# Reading a nanobody interface, one trial at a time

The surface this nanobody covers belongs to a DUF1877 domain-containing protein. It spans helices, strands and loops, and mixes hydrophobic side chains with acidic ones. Every complex described here is a computer model, and every binding outcome is a prediction drawn from those models, not a measurement.

Target sequence: MGNLYDYYAAADDAQALGIFEDGRVDDRFGTVGLKGVDPFALLGAIEAALTGVPEEQVEAAPRFCELLSDPHHEGHWLVSLTDTLRDALALAGSSRLEEAASAWTLTEDGAGHDAELIADFLERLADLARDAGQCGLYCGISL

Starting nanobody, 113 residues: QVQLQESGGGLVQPGGSLRLSCAASGTSVFYSFMGWYRQAPGKERELVASILARRTINYAESVEGRFTISRDNVKNTLYLQMNSLKPEDTAMYYCRDILRQSWGQGTQVTVSS

Backbone model:
């Protein structure tokens, strides 16, 4: 059993919240889904691997998984992703993403996950990042 | 497998303080959404405090200013500091890993003269 994580792009937080509250996560860029792997455990490690910036520094960024939705509404939340992650993903080639996915599955947080499935997700997320240009990336969380 | 063990409950007089602890294993209090909930006899379980998305802290109106949620990432432990306790705070208090949808067994807090 795993939570559903839906990733999408939006011009800003207001648009992202509008999409989230309307219940339609698909806009002009589509969505990328991942079940059972939350952004907090995965994406800090991925950005660190792609940029060489220490993971603790990546995860300390104000926009890293910042909660945008009403914290009192349980079961459905929206978080932001950083522009540095978007840019790192947009520039990454497939072999870099495959290496990052494999490395993550060897950590305690990634243990038990299929590296090929993680790599596939990262490729889809990187495609979204490239298509998004300067738009922000966001993750909707559904229990 | 997620395991959450609460401790620190007890009997305390009105105006007193308690600190609850929740030792976690099989999950990370740093990466997950973590919360304290309580259930008084005959009432539904309600959110008391939560840490969402690493740094967003949320409190029920009834406890804001009196309770403080925190965590120790090294010990993988969630805390609830409870000050200025009132009889209406009497309840079983539960730790929850919100993203993993897991609950602890609870620790009783009783505020009585």
């Amino acid at each position: 059993m795993g939570n559903l994580y839906d990733y999408y792009a939006a011009a800003d937080d207001a648009q992202a919240l509008g999409i989230f509250e309307d219940g339609r996560v698909d806009d002009r860029f589509g969505t990328v889904g991942l079940k059972g792997v939350d952004p907090f455990a995965l994406l800090g490690a991925i950005e660190a691997a792609l940029t060489g910036v220490p993971e603790e520094q990546v995860e300390a960024a104000p926009r890293f998984c910042e909660l945008l939705s009403d914290p009192h509404h349980e079961g459905h939340w929206l978080v932001s992703l950083t522009d540095t992650l978007r840019d790192a993903l947009a520039l990454a080639g497939s072999s870099r993403l495959e290496e990052a996915a494999s490395a993550w599955t060897l950590t305690e947080d990634g243990a038990g996950h299929d590296a090929e499935l993680i790599a596939d997700f990262l490729e889809r997320l990187a495609d979204l990042a490239r298509d998004a240009g300067q738009c922000g990336l966001y993750c909707g969380i559904s229990l | 497998q997620v395991q959450l063990q609460e401790s620190g409950g007890g009997l305390v007089q009105p105006g007193g303080s308690l600190r609850l602890s929740c030792a976690a294993s099989g999950t990370s209090v740093f990466y997950s959404f973590m919360g304290w909930y309580r259930q008084a006899p005959g009432k539904e379980r309600e959110l008391v405090a939560s840490i969402l998305a690493r740094r967003t802290i949320n409190y029920a109106e009834s406890v804001e200013g009196r309770f403080t949620i925190s965590r120790d990432n090294v010990k993988n432990t969630l805390y609830l500091q409870m000050n200025s306790l009132k009889p209406e705070d009497t309840a079983m208090y539960y730790c929850r890993d919100i993203l993993r949808q897991s609950w602890g067994q609870g620790t009783q807090v009783t505020v009585s003269s």

Positions run sequentially along each chain, with no antibody numbering scheme. Substitutions are always in the binder, and each trial is compared with the parent sequence, the best design up to that point.

## Trial 1

Q: What does F to Y at position 33, in CDR1, do?

A: Predicted affinity is far lower. Binder F33 rests against target F40, W77 and I141, whereas the tyrosine variant has no reliable pose. This hydrophobic patch probably cannot accommodate the added hydroxyl.

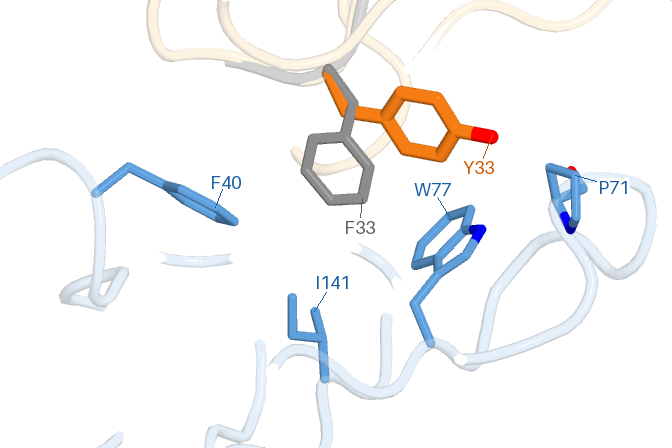
F to Y at position 33, overlaid on the parent pose near target F40, W77 and I141, with the old side chain gray, the new one orange and target residues blue. Throughout, dashed lines are the polar contacts of just the one model drawn; the text counts only contacts that most of the models share.

## Trial 2

Q: How does T to W at position 56, in CDR2, fare?

A: It comes out behind in the prediction. Tryptophan keeps threonine's contact with target L67 and adds P71, but binder Y31 loses target F40, E55 and D109. The local gain may come at CDR1's expense.

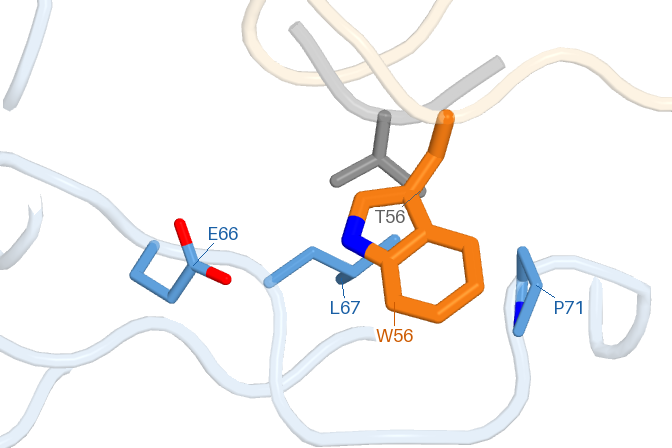
T to W at position 56, near target E66, L67 and P71.

## Trial 3

Q: What follows from Q to F at position 101, in CDR3?

A: Computed binding goes down sharply. Both side chains touch target L143, but only glutamine can hydrogen-bond to target N3. Losing that bond is a likely cause, although some CDR2 contacts also disappear.

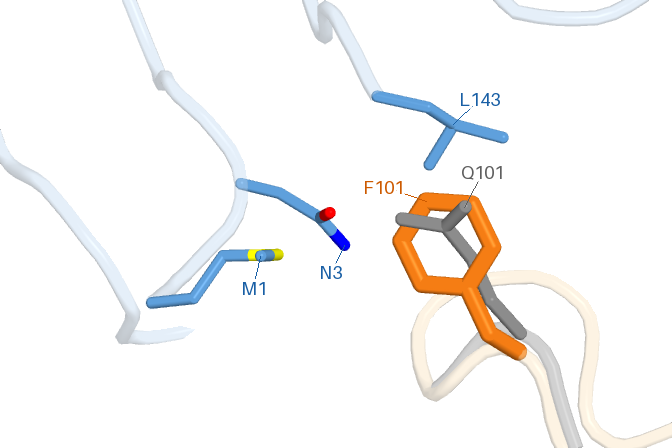
Q to F at position 101, beside target N3 and L143.

## Trial 4

Q: What happens with F to S at position 33 in CDR1, plus R to Y at position 55 and N to L at position 58 in CDR2?

A: The variant comes out far behind in the prediction. Serine only grazes target F40, giving up phenylalanine's packing. Tyrosine loses arginine's hydrogen bonds to the target backbone at E59, A61 and P62. Leucine still touches target P71 and H72 but drops the hydrogen bond to H72. Any of these losses could contribute.

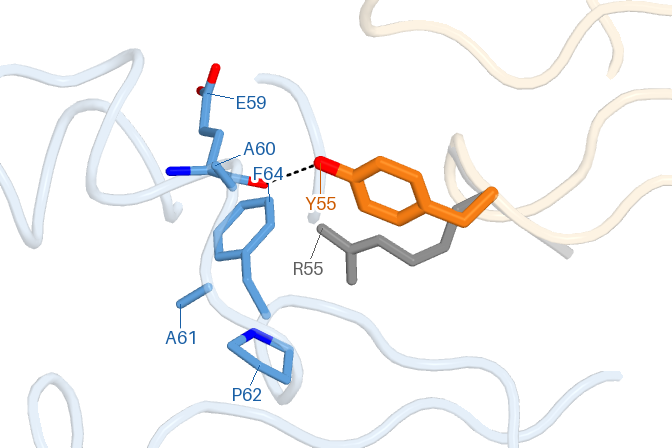
R to Y at position 55, with target E59, A61 and P62.

## Trial 5

Q: How do Y to N at position 31 (CDR1), Y to F at position 59 (CDR2) and I to P at position 98 (CDR3) fare together?

A: Predicted affinity is much lower. Binder Y31 packs against target F40, A41, E59 and D109 and hydrogen-bonds to E55 and E59, while the shorter asparagine merely brushes the surface. Position 59 loses a faint touch on target H72, and proline keeps the contact with target W77. Position 31 changes most visibly, but its effect is not isolated.

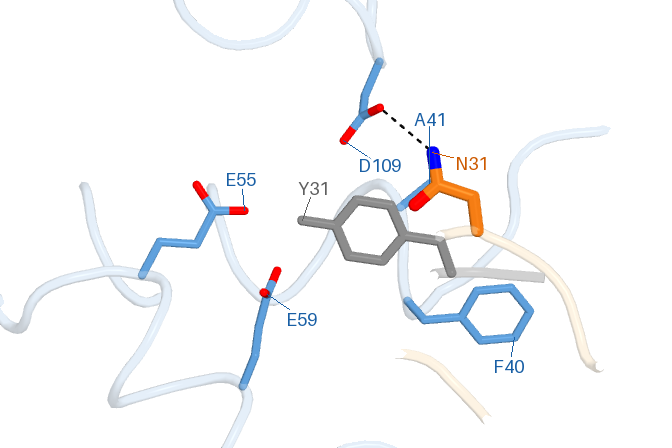
Y to N at position 31, among target F40, A41, E55, E59 and D109.

## Trial 6

Q: What about F to Y at position 33 in CDR1, with R to K at position 96 and L to V at position 99 in CDR3?

A: Computed binding goes down steeply, and no dependable pose emerges. In the parent sequence, F33 covers the hydrophobic patch, R96 forms a salt bridge with target E74, and L99 touches target F40 while its backbone bonds to N3. The tyrosine alone has the same effect in trial 1, so the other two substitutions cannot be judged.

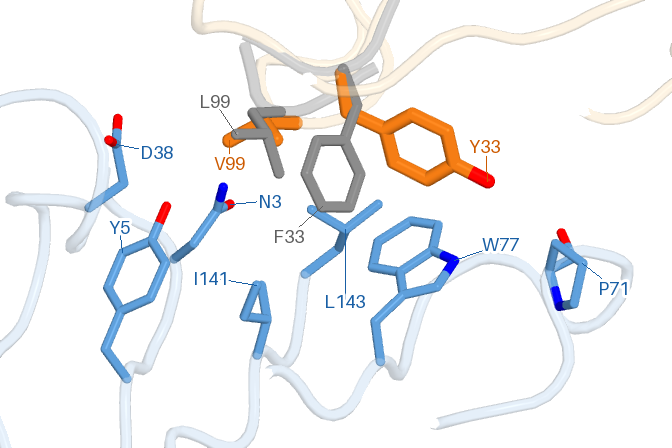
L to V at position 99 and F to Y at position 33, overlaid on the parent pose near target N3, W77 and I141.

## Trial 7

Q: What is the effect of T to P at position 56, in CDR2?

A: Predicted affinity is lower. Proline gives up threonine's contact with target L67, and despite new contacts elsewhere, binder Y31 and F33 both leave target F40. Proline's constrained backbone may alter how the binder sits.

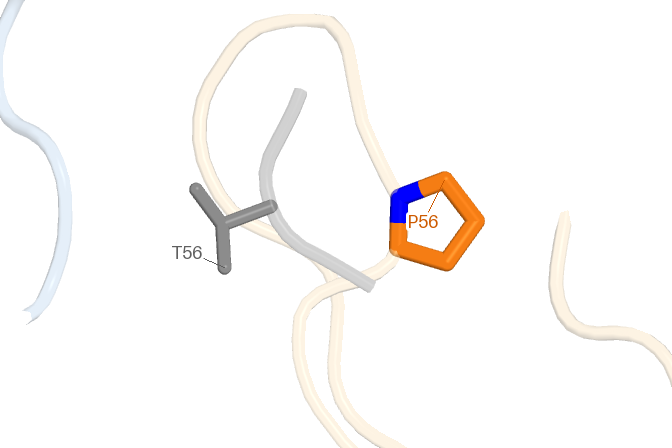
T to P at position 56, with the old binder overlaid on the new pose and no target residue near enough to draw.

## Trial 8

Q: What does S to F at position 32, in CDR1, do?

A: Computed binding goes up. Serine has no lasting contact, whereas phenylalanine packs against target F40 and F64, plausibly burying more hydrophobic surface. Binder T27 and S28 gain hydrogen bonds to target D109, though Y31 loses several contacts. This variant becomes the parent sequence.

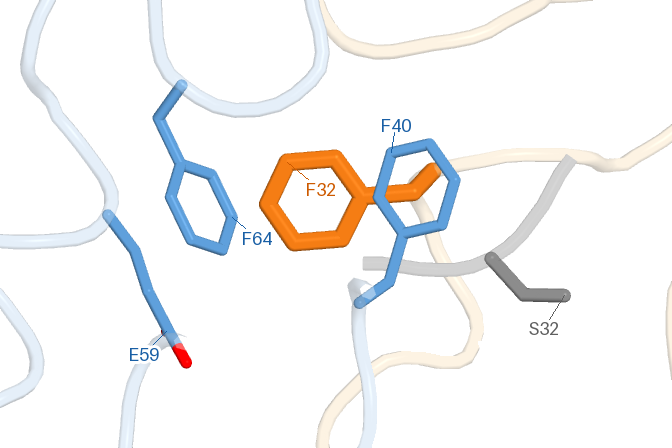
S to F at position 32, near target F40, E59 and F64, with the old binder overlaid on the new pose.

## Trial 9

Q: How does R to D at position 54, in CDR2, turn out?

A: It falls far behind in the prediction. In the current parent sequence, arginine only skims target E59, A61 and P62. Aspartate makes no stable contact, the pose shifts, and CDR1 loses hydrogen bonds to target D109. Repulsion from this acidic surface is a reasonable explanation.

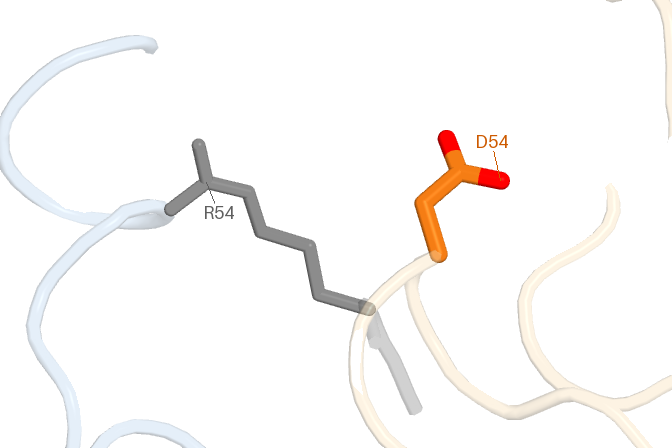
R to D at position 54, with the old binder overlaid on the new pose and no target residue within drawing range.

## Trial 10

Q: What comes of I to M at position 98, in CDR3?

A: Computed binding goes down. Both residues lie against target W77, and binder N58 loses its hydrogen bond to target H72. The contacts offer little explanation, though the stiffer, branched isoleucine may fit better.

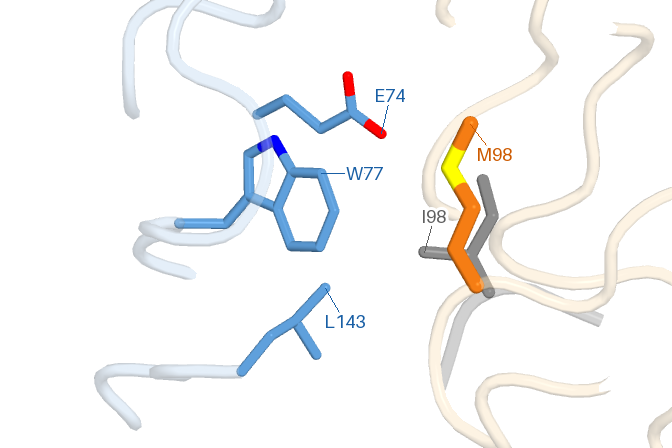
I to M at position 98, near target E74, W77 and L143.

## Trial 11

Q: What does M to I at position 34, in CDR1, change?

A: Predicted affinity is higher. Neither residue holds a contact with the target, yet binder F32 gains packing against target E59, and binder R100 gains a salt bridge with target D109. The effect is presumably indirect, perhaps through the support of CDR1. The substitution joins the parent sequence.

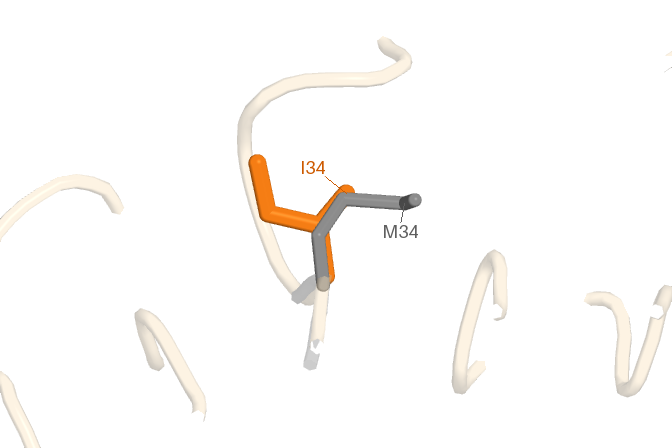
M to I at position 34, with no target residue close enough to show.

## Trial 12

Q: How does A to S at position 53, in CDR2, fare?

A: The variant comes out behind in the prediction. Serine touches target L67 as alanine does, but its hydroxyl finds no target partner here. Binder Y31 gains contacts, while T27 and S28 lose their hydrogen bonds to target D109, which may account for the drop.

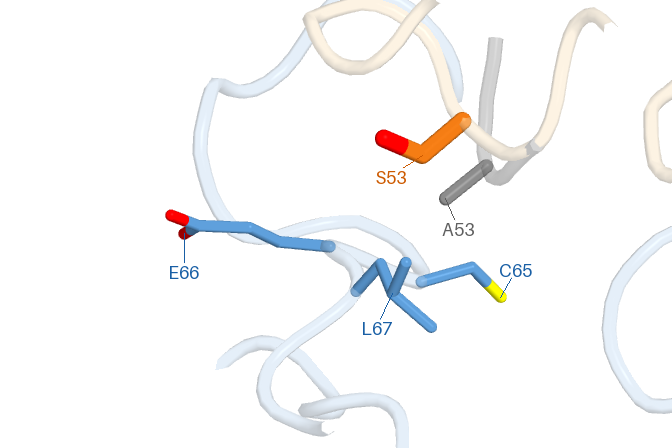
A to S at position 53, alongside target C65, E66 and L67.

## Trial 13

Q: What follows from R to P at position 96, in CDR3?

A: Predicted affinity is far lower. Arginine forms a salt bridge with target E74, and with proline the model settles on no trustworthy pose. Either the lost charge or a distorted backbone at the base of CDR3 could be responsible.

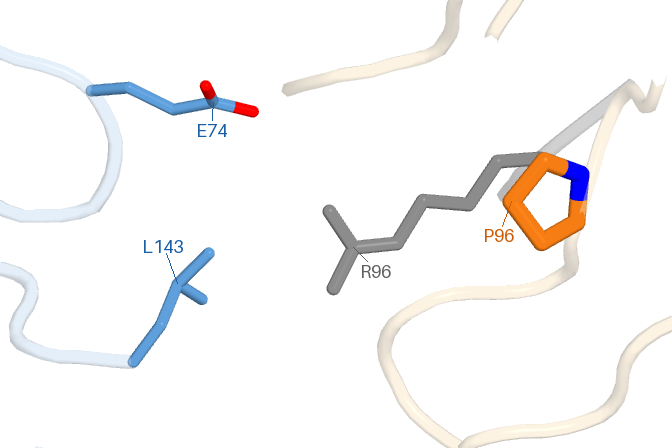
R to P at position 96, overlaid on the parent pose near target E74 and L143.

## Trial 14

Q: What happens with V to S at position 29 in CDR1, plus A to S at position 53 and T to N at position 56 in CDR2?

A: The combination comes out ahead in the prediction. Binder S29 keeps valine's contact with target A41, adds F40, and hydrogen-bonds to D109 through side chain and backbone. Binder S53 still touches target L67 and now bonds to its backbone and to E66. Asparagine retains threonine's contact with target L67 but not P71.

Small hydroxyl-bearing residues are good partners for carboxylates, but no single substitution can take the credit. S53 alone lowers predicted affinity in trial 12, so its value may depend on context. All three enter the parent sequence.

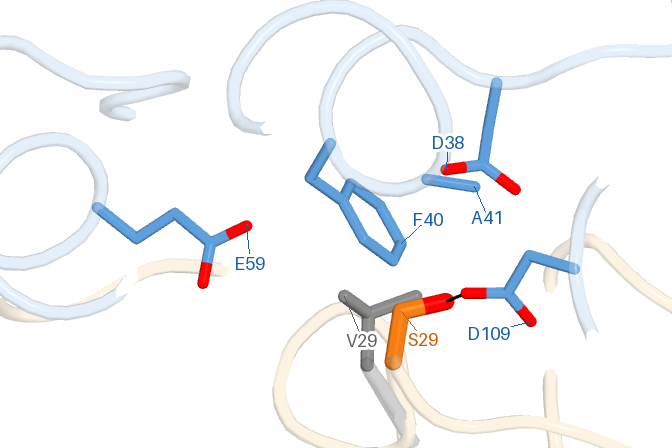
V to S at position 29, near target F40, A41 and D109.

## Trial 15

Q: What is the effect of T to H at position 27, in CDR1?

A: Computed binding goes down. Histidine keeps a hydrogen bond to target D109 but loses threonine's backbone bond to E108. Binder S28 trades its bond to target E108 for one to D109, and S29 leaves target F40. The larger ring may disturb this network.

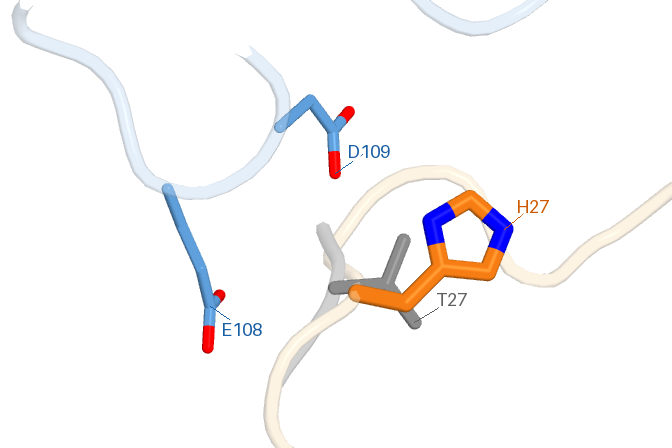
T to H at position 27, beside target E108 and D109.

## Trial 16

Q: How do S to Q at position 29 and F to I at position 32 in CDR1, with L to Y at position 52 in CDR2, turn out?

A: Predicted affinity is much lower, and the pose shifts. Glutamine loses all of serine's contacts. Isoleucine touches target D38 instead of F40, F64 and C65. Tyrosine leaves target L67 and P71 for C65, V79 and I141, and hydrogen-bonds to D38. Binder G26 and T27 also lose their bonds to the acidic E108 and D109 region of the target. The new contacts apparently fail to compensate, though the blame cannot be divided.

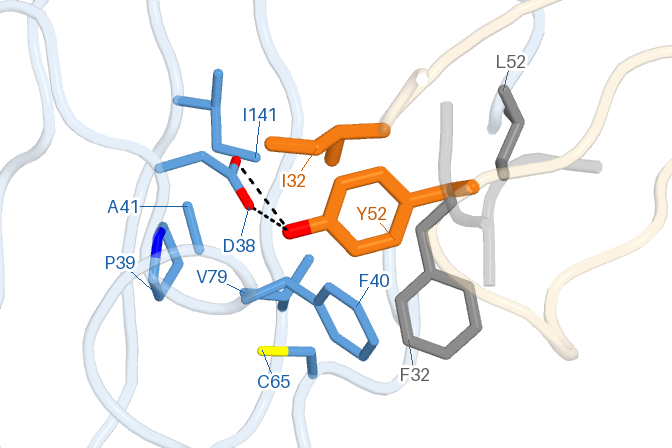
L to Y at position 52 and F to I at position 32, among target D38, F40, C65, V79 and I141.

## The resulting design

The best design comes from trial 14 and carries S29, F32, I34, S53 and N56. Its interface is modelled with confidence, and its predicted affinity is far higher than that of the starting nanobody.

Final sequence: QVQLQESGGGLVQPGGSLRLSCAASGTSSFYFFIGWYRQAPGKERELVASILSRRNINYAESVEGRFTISRDNVKNTLYLQMNSLKPEDTAMYYCRDILRQSWGQGTQVTVSS

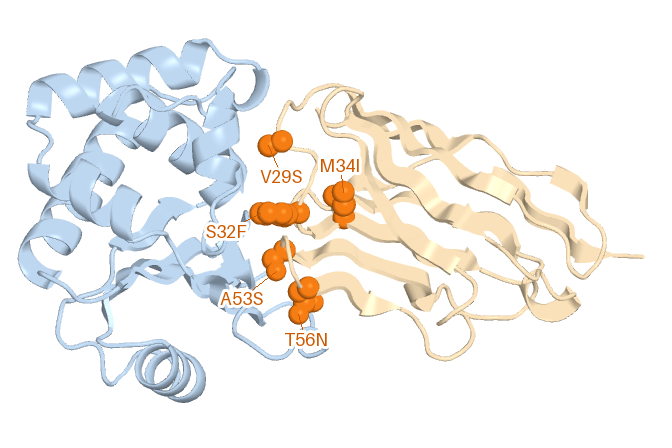
The whole final complex, with the target pale blue, the binder pale orange and the side chains that differ from the start as orange spheres.

## What this target wants

The predictions favor a hydrophobic center, with binder F32 and F33 against target F40, F64, W77 and I141, supported by I98 and L99. Binder L52 covers target L67 and P71, and isoleucine is preferred at position 34, away from the contact surface.

Around that center they favor polar partners. Small residues at binder positions 27 to 29 bond to target E108 and D109, while binder Y31 reaches target E59. Binder S53, in the company of S29 and N56, joins R55 at target E66. Binder R100 pairs with target D38, and binder Q101 with target N3.

The predictions argue against tyrosine at binder position 33, aspartate at 54, proline at 96 and phenylalanine at 101, and less strongly against histidine at 27, tryptophan or proline at 56, and methionine at 98.